# Tuning a nanobody against an archaeal AAA family ATPase

The target, an archaeal AAA family ATPase: MNNLIFLGAKSCGKSKIMDSLCILLIEKGCRLFCFNAQDVIPMEAIAQSRGRYDSILVEASELTDVNIADMADTSIVLVGDIERGGVFAVLYGMYVLLKGRHISGFLINKFRGDDQILKPGLKFLEEKTGVPFLGLIPYVSAEDNFIDILRMSVELDLISKILGVDI

The starting nanobody: QVQLQESGGGLVQAGGSLRLSCAASGSISGINVMGWYRQAPGKEREQVAGIISSGVIYYADSVKGRFTISRDNDTVYLQMNSLKPEDTAVYYCAAGYNSGSKYEEDVDYWGQGTQVTVSS

Backbone model:
Amino acid sequence: MNNLIFLGAKSCGKSKIMDSLCILLIEKGCRLFCFNAQDVIPMEAIAQSRGRYDSILVEASELTDVNIADMADTSIVLVGDIERGGVFAVLYGMYVLLKGRHISGFLINKFRGDDQILKPGLKFLEEKTGVPFLGLIPYVSAEDNFIDILRMSVELDLISKILGVDI
Amino acid sequence: QVQLQESGGGLVQAGGSLRLSCAASGSISGINVMGWYRQAPGKEREQVAGIISSGVIYYADSVKGRFTISRDNDTVYLQMNSLKPEDTAVYYCAAGYNSGSKYEEDVDYWGQGTQVTVSS
């Protein structure tokens, strides 16, 4: 059983990404318990998750939440916000700051335009870190269906493999 | 403990509209999902709609385009438009800690239910 922490700057969209991904992976047959690290969840609900779920997905906002990633069978997905500029430098900086922790993937959110422009940066970062990109997620307006867009934008089979769930 | 109080059910003609409300109270910290299920007589309880604290929303296929779920703090609403006799059911508010509470087995708290009756 492998667990994932979604980590990125505030307002990078990781809450919607994690929640939508949780629903999509459950649709594929994963049994997941998904929550925000800052939530106060009763111990009884957490105890139920250990017997009922294959994996836990956690959204974290700050590097101080990283102590959860020190738990066995837990790794980190780094989420970058391309609208803020310098997304590759930010992702690489977070990768370096998390030294010694297992990072299983990158996600880039709020992409606009032609993804061909990003390919050299994606390839460079993958080669430099050895960490795969799990998806390029376009900017999604409030009226659009974020789950449907995410379904087409992320490598669901690869993510389920990282979780150790054979779908 | 969490208490869920529904309101807004009733009798309405086909093609009409109703708005359901559900107020959550008690130890609501950590509740990530609120939503609506319904159960017609002699049928299994089925999901209608859900809203996650992040703003992610999902609907059953049978209600897409007709029903709208929304949330204001600890209150969730279901706007039901273009109602059909098939929508007649007891509607239950549901809440859960797991953002993946898409299925009935993941619901942690239930409301008492409110009757919606759509006449032909």

The site spans the target's helical stretch from Ser15 to Glu27, a strand from Leu32 to Asn36, and nearby residues including Ala45, Arg52 and Ile147. The nanobody's CDR2 loop lies against the helix, while CDR3 reaches the strand. Numbering is sequential along each chain and follows no antibody scheme.

All structures and binding effects here are inferred by computation rather than observed. Each variant changes the current lead, initially the starting nanobody.

## V56F, Y97E, G100F, D106L

Problem: How do V56F in CDR2 and Y97E, G100F and D106L in CDR3 fare together?

Solution: The modelled interface deteriorates sharply. In the lead, Val56 rests against target Lys16, Asp19 and Ile147, and Tyr97 against target Ile41, Pro42 and Ala45. Glutamate may suit that second, nonpolar patch poorly, but the variant cannot be placed reliably and no change is isolated.

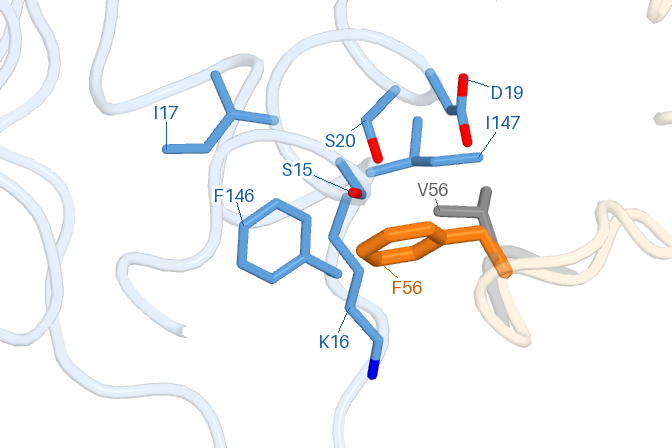
V56F, overlaid on the earlier pose near target Lys16, Asp19 and Ile147, with the old side chain gray, the new one orange and target residues blue. Here and below, any dashes link polar atoms that lie close in one sampled model; the text follows the consensus of the predictions, so the two can differ.

## I52F

Problem: What does I52F do in CDR2?

Solution: The modelled interface improves, and this variant becomes the current lead. Ile52 lies against target Asp19, whereas Phe52 also reaches target Ile23. The larger ring probably covers more of the helix's hydrophobic surface. Elsewhere, binder Glu105 and Asp106 gain salt bridges to target Arg31, while binder Lys102 loses its bridge to target Glu27.

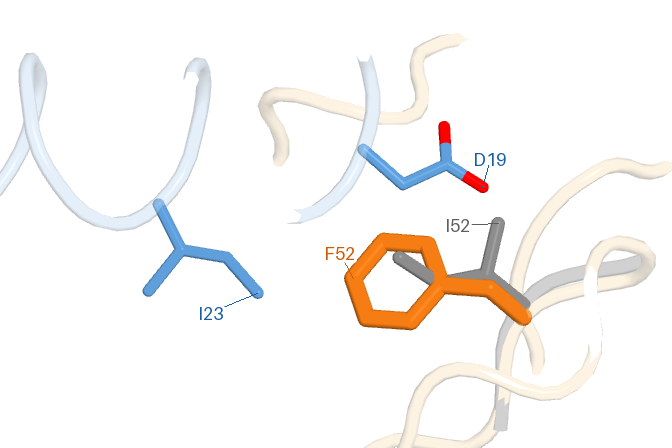
I52F beside target Asp19 and Ile23.

## D106R

Problem: What follows from the CDR3 charge reversal D106R?

Solution: The calculation strongly disfavors it. Asp106 pairs with target Arg31 and hydrogen-bonds to target Tyr53; Arg106 instead bonds to the backbone of target Leu32. Binder Ser99 also loses its backbone pairing with target Cys34. A positive charge near the target's arginines plausibly displaces the loop.

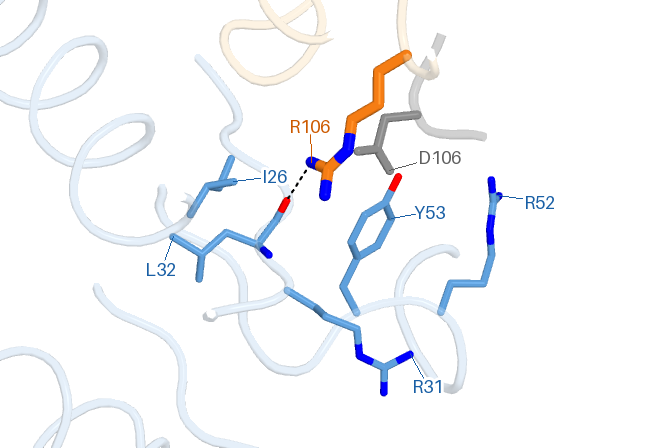
D106R with target Arg31, Leu32, Arg52 and Tyr53.

## V56Y, Y97M, D106K

Problem: How does the calculation judge V56Y, Y97M and D106K?

Solution: The variant is heavily disfavored, with no dependable binding geometry. Lysine cannot reproduce the salt bridge from binder Asp106 to target Arg31, though the other changes may also contribute.

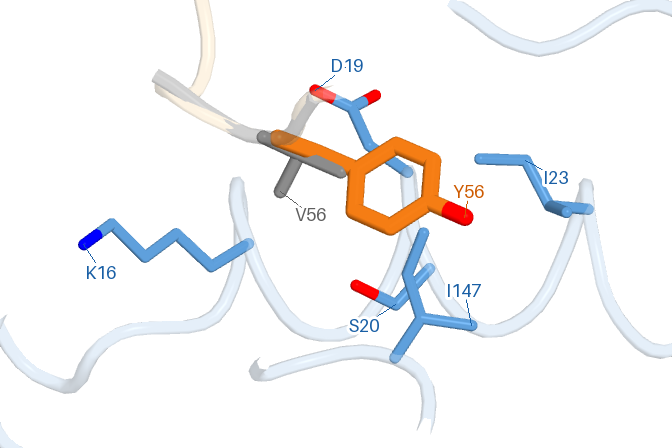
V56Y, overlaid on the earlier pose near target Lys16, Asp19 and Ile147.

## E105S

Problem: What happens when E105S removes a CDR3 charge?

Solution: The modelled interface holds about level, and the lead keeps Glu105. Serine gives up the salt bridge to target Arg31 but retains the backbone hydrogen bond to target Arg52, suggesting that this bridge is dispensable.

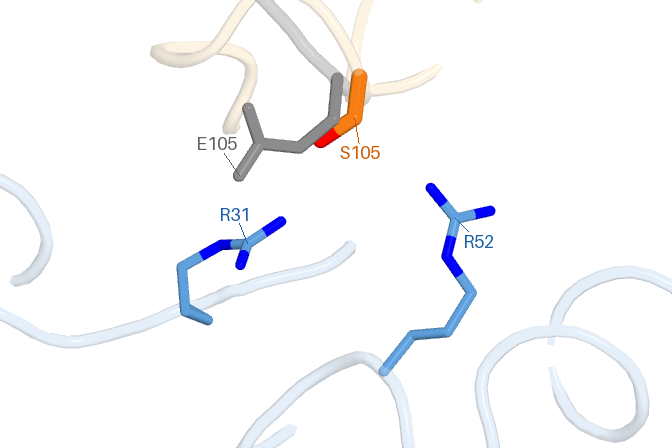
E105S beside target Arg31 and Arg52.

## N32K, S54D, S99T, Y103F

Problem: What comes of N32K, S54D, S99T and Y103F, spread across the three CDRs?

Solution: The modelled interface deteriorates greatly, leaving the nanobody's placement uncertain. In the lead, Ser54 and Ser99 both hydrogen-bond to target Asp19. Aspartate at 54 could repel that acid, and branched threonine at 99 could crowd the strand, but neither is tested alone.

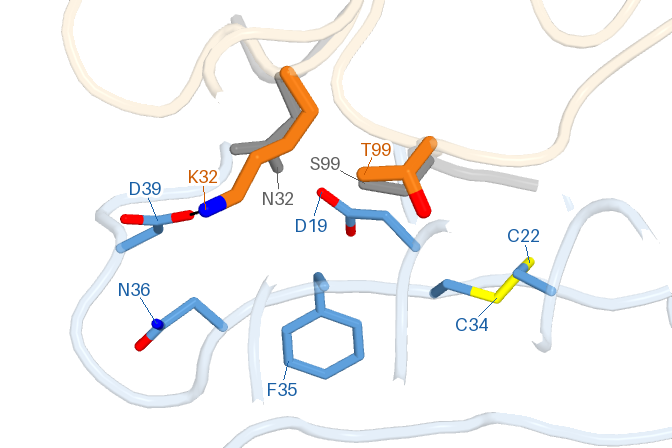
S99T and N32K with target Asp19, Cys34, Asn36 and Asp39.

## I57N, K102Y, E105Y

Problem: Where does combining I57N, K102Y and E105Y leave the design?

Solution: It is disfavored by the calculation. Tyr102 meets target Ile23 where lysine meets Ile26, and Asn57 stays peripheral. Binder positions 105 and 106 both lose their salt bridges to target Arg31, and binder Tyr58 leaves target Ile23. These losses may outweigh new contacts with target Tyr53 and Ile26.

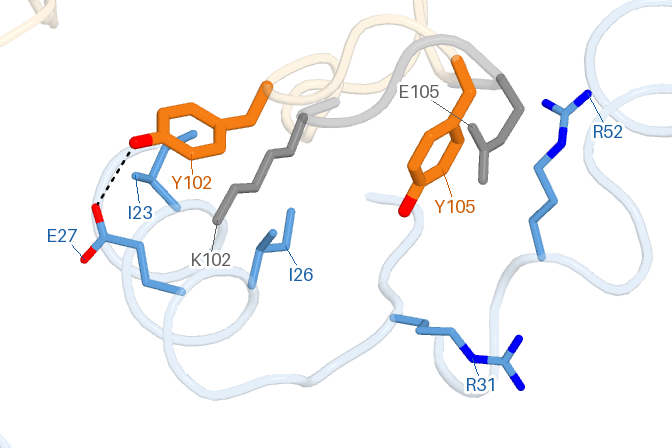
E105Y and K102Y with target Ile23, Ile26, Arg31 and Arg52.

## G30Y, S54T, Y97E, N98Q

Problem: What is the effect of G30Y, S54T, Y97E and N98Q?

Solution: The calculation strongly disfavors the set and finds no trustworthy arrangement. The lead's Asn98 hydrogen-bonds to the target backbone at Leu32 and Cys34. Longer glutamine might spoil that geometry, although the cause remains unresolved.

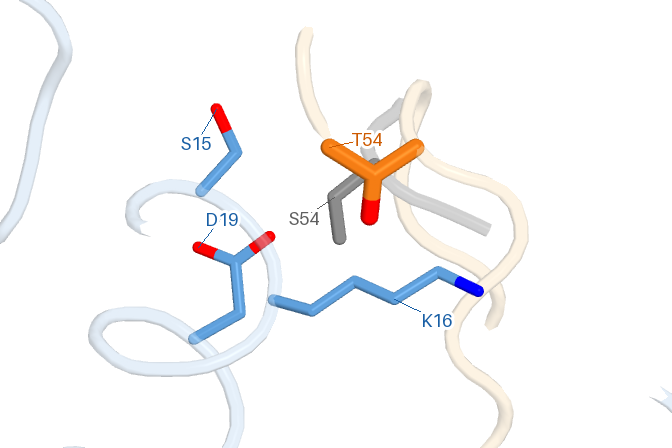
S54T, overlaid on the earlier pose near target Ser15, Lys16 and Asp19.

## N32Q, Y97L, S101M

Problem: How do N32Q in CDR1 and Y97L and S101M in CDR3 perform?

Solution: The modelled interface improves, and all three enter the current lead. Asn32 bonds to target Asp39, whereas the longer Gln32 lies against target Phe35 and bonds to the backbone of target Asn36. Leu97 keeps only Ala45 from tyrosine's target patch, and Met101 makes no lasting contact. Binder Asn98 gains a hydrogen bond to target Tyr53, while binder Glu105 loses its salt bridge. The added grip on the strand may help, but the credit belongs to the set.

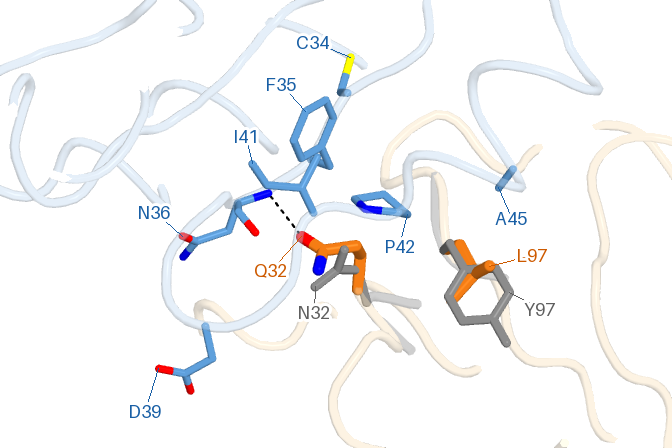
Y97L and N32Q with target Phe35, Asn36, Asp39 and Ala45.

## Q32I, V56Y, G100Y

Problem: What results from Q32I, V56Y and G100Y?

Solution: The modelled interface deteriorates severely, and no reliable complex emerges. Isoleucine lacks the amide with which Gln32 can bond to target Asn36, and the tyrosines may be too bulky for their sites.

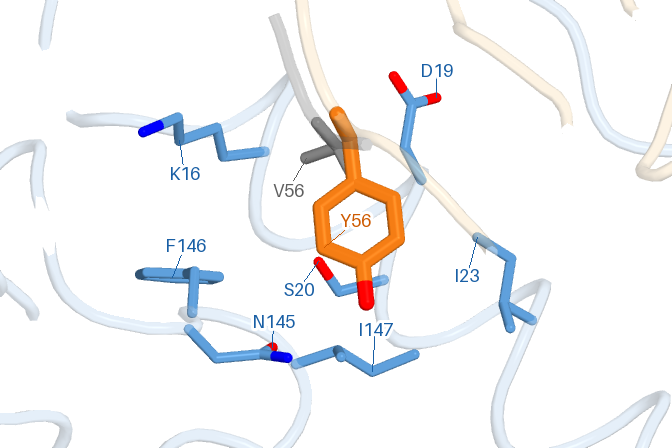
V56Y with target Lys16, Asp19 and Ile147.

## V56I

Problem: What does V56I, an extra carbon in CDR2, do?

Solution: The calculation is essentially indifferent, so Val56 stays. Isoleucine retains valine's contacts and adds target Phe146, while binder Asn98 loses its bond to target Tyr53. A slightly larger aliphatic side chain appears tolerated.

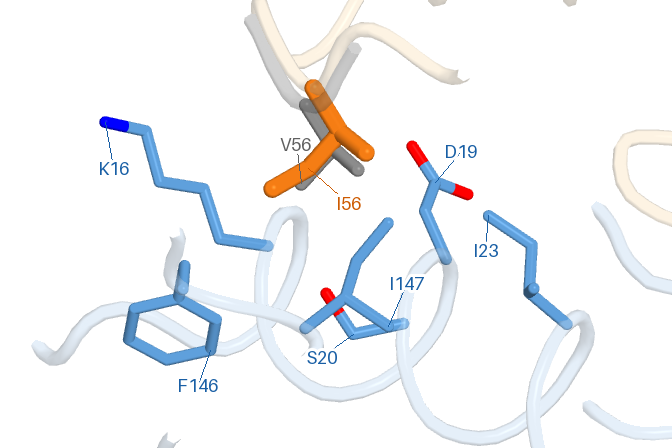
V56I with target Lys16, Asp19, Phe146 and Ile147.

## S54Y, V56W, I57W, G100A

Problem: How does the interface respond to S54Y, V56W, I57W and G100A?

Solution: It deteriorates markedly in the model. Tyr54 adds a bond to the backbone of target Ser15, Trp56 trades target Asp19 for Phe146, and Ala100 settles against target Ile26 and Cys34. Trp57 finds no stable partner. Binder Phe52, however, loses target Ile23, so the added bulk may shift CDR2 along the helix. New contacts need not mean a better fit.

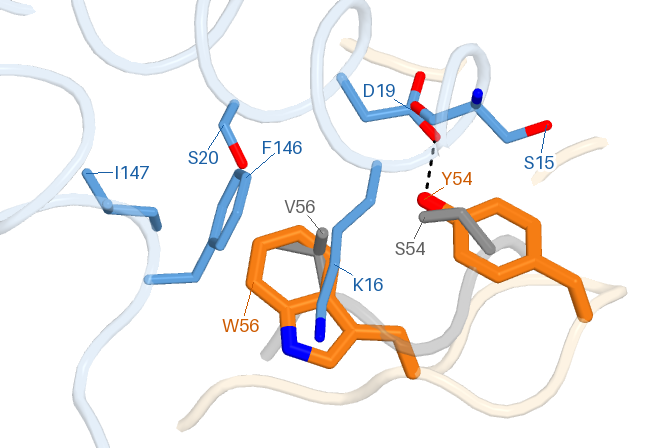
V56W and S54Y with target Ser15, Lys16, Asp19 and Phe146.

## F52Y, Y58N, G100L

Problem: What do F52Y, Y58N and G100L produce together?

Solution: The variant is strongly disfavored. Tyr52 keeps phenylalanine's partners, Asn58 adds target Ile147 to Ile23, and Leu100 presses on target Ile26, which glycine only grazes. Binder Gln32 and Asn98 lose their bonds to target Asn36 and Tyr53, respectively. The contacts do not fully explain so large a decline.

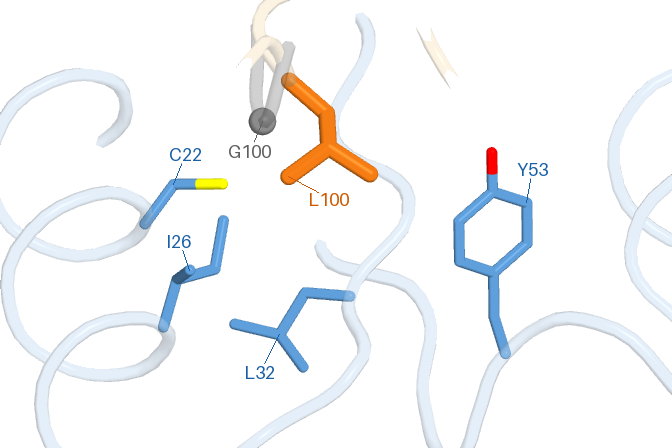
G100L with target Cys22, Ile26, Leu32 and Tyr53.

## K102R

Problem: How does K102R, which preserves a CDR3 charge, compare with the lead?

Solution: The modelled interface is about as good as before, and the lead stands. Lysine only brushes target Ile26, and arginine just as lightly skims target Ile23, Ile26 and Glu27.

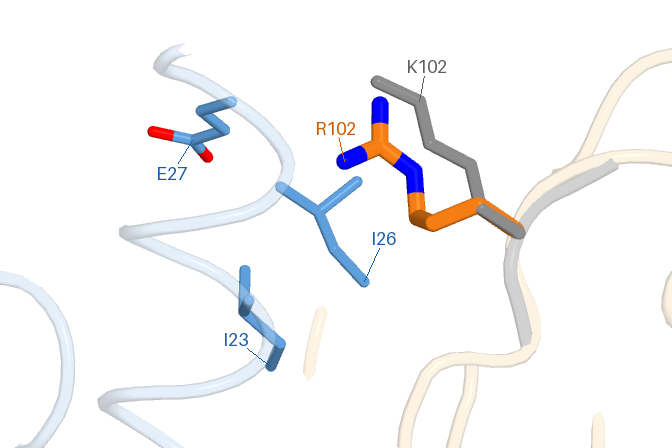
K102R beside target Ile23, Ile26 and Glu27.

## I57V, K102R, Y103T, D108N

Problem: What happens with I57V, K102R, Y103T and D108N combined?

Solution: The calculation favors this variant, which becomes the current lead. Arg102 now sits against target Ile26, Val57 remains marginal, and Thr103 and Asn108 have no persistent target partners. Binder Asn98 loses its bond to target Tyr53. Since K102R alone is neutral, the other changes probably matter, though the contacts do not show how.

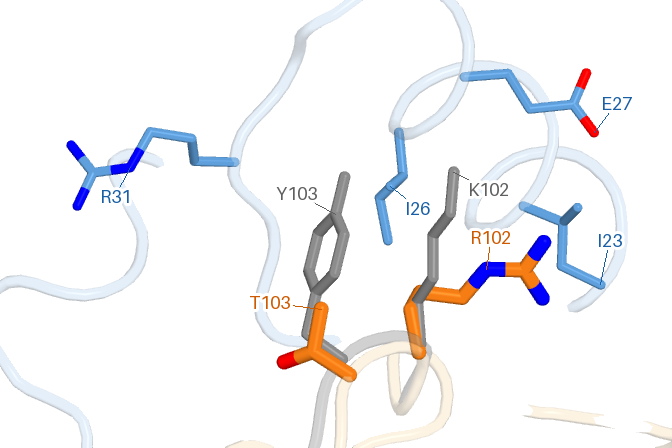
K102R and Y103T with target Ile23, Ile26, Glu27 and Arg31.

## The resulting design

The best design carries N32Q, I52F, I57V, Y97L, S101M, K102R, Y103T and D108N. Its interface is confidently predicted, and the calculation favors it greatly over the start.

Its sequence: QVQLQESGGGLVQAGGSLRLSCAASGSISGIQVMGWYRQAPGKEREQVAGIFSSGVVYYADSVKGRFTISRDNDTVYLQMNSLKPEDTAVYYCAAGLNSGMRTEEDVNYWGQGTQVTVSS

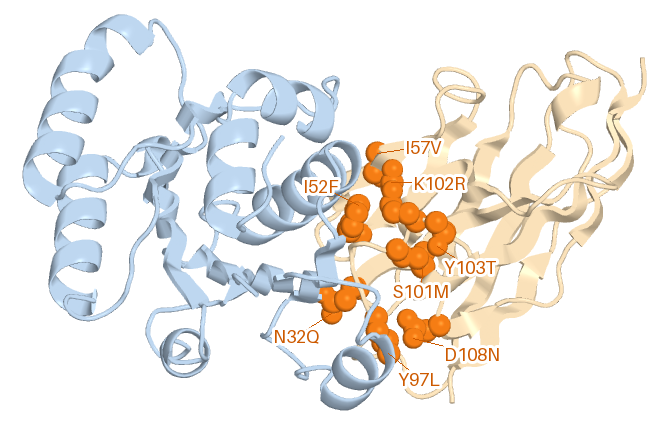
The whole complex, with the target pale blue, the binder pale orange and side chains that differ from the start as orange spheres.

## What this target wants from a binder

Along the helix, the predictions favor phenylalanine at binder position 52, covering target Asp19 and Ile23; this is the only gain traced to a single change. Around it they favor keeping small, polar Ser54 bonded to target Asp19, valine or isoleucine at 56, and Tyr58 against target Ile23 and Ile147.

Along the strand, they favor hydrogen bonds to the target backbone from binder Gln32, Asn98 and Ser99. Binder Leu97 and Arg102 add packing on target Ala45 and Ile26, respectively. Aspartate is preferred at binder 106, pairing with target Arg31 in earlier leads and Arg52 in the best design, whereas the charge at 105 appears optional.

The predictions argue most directly against a positive charge at 106. They also disfavor every variant with an aromatic residue at 56, glutamate at 97, or a replacement for Ser54 or Gly100, although those warnings rest on combined changes.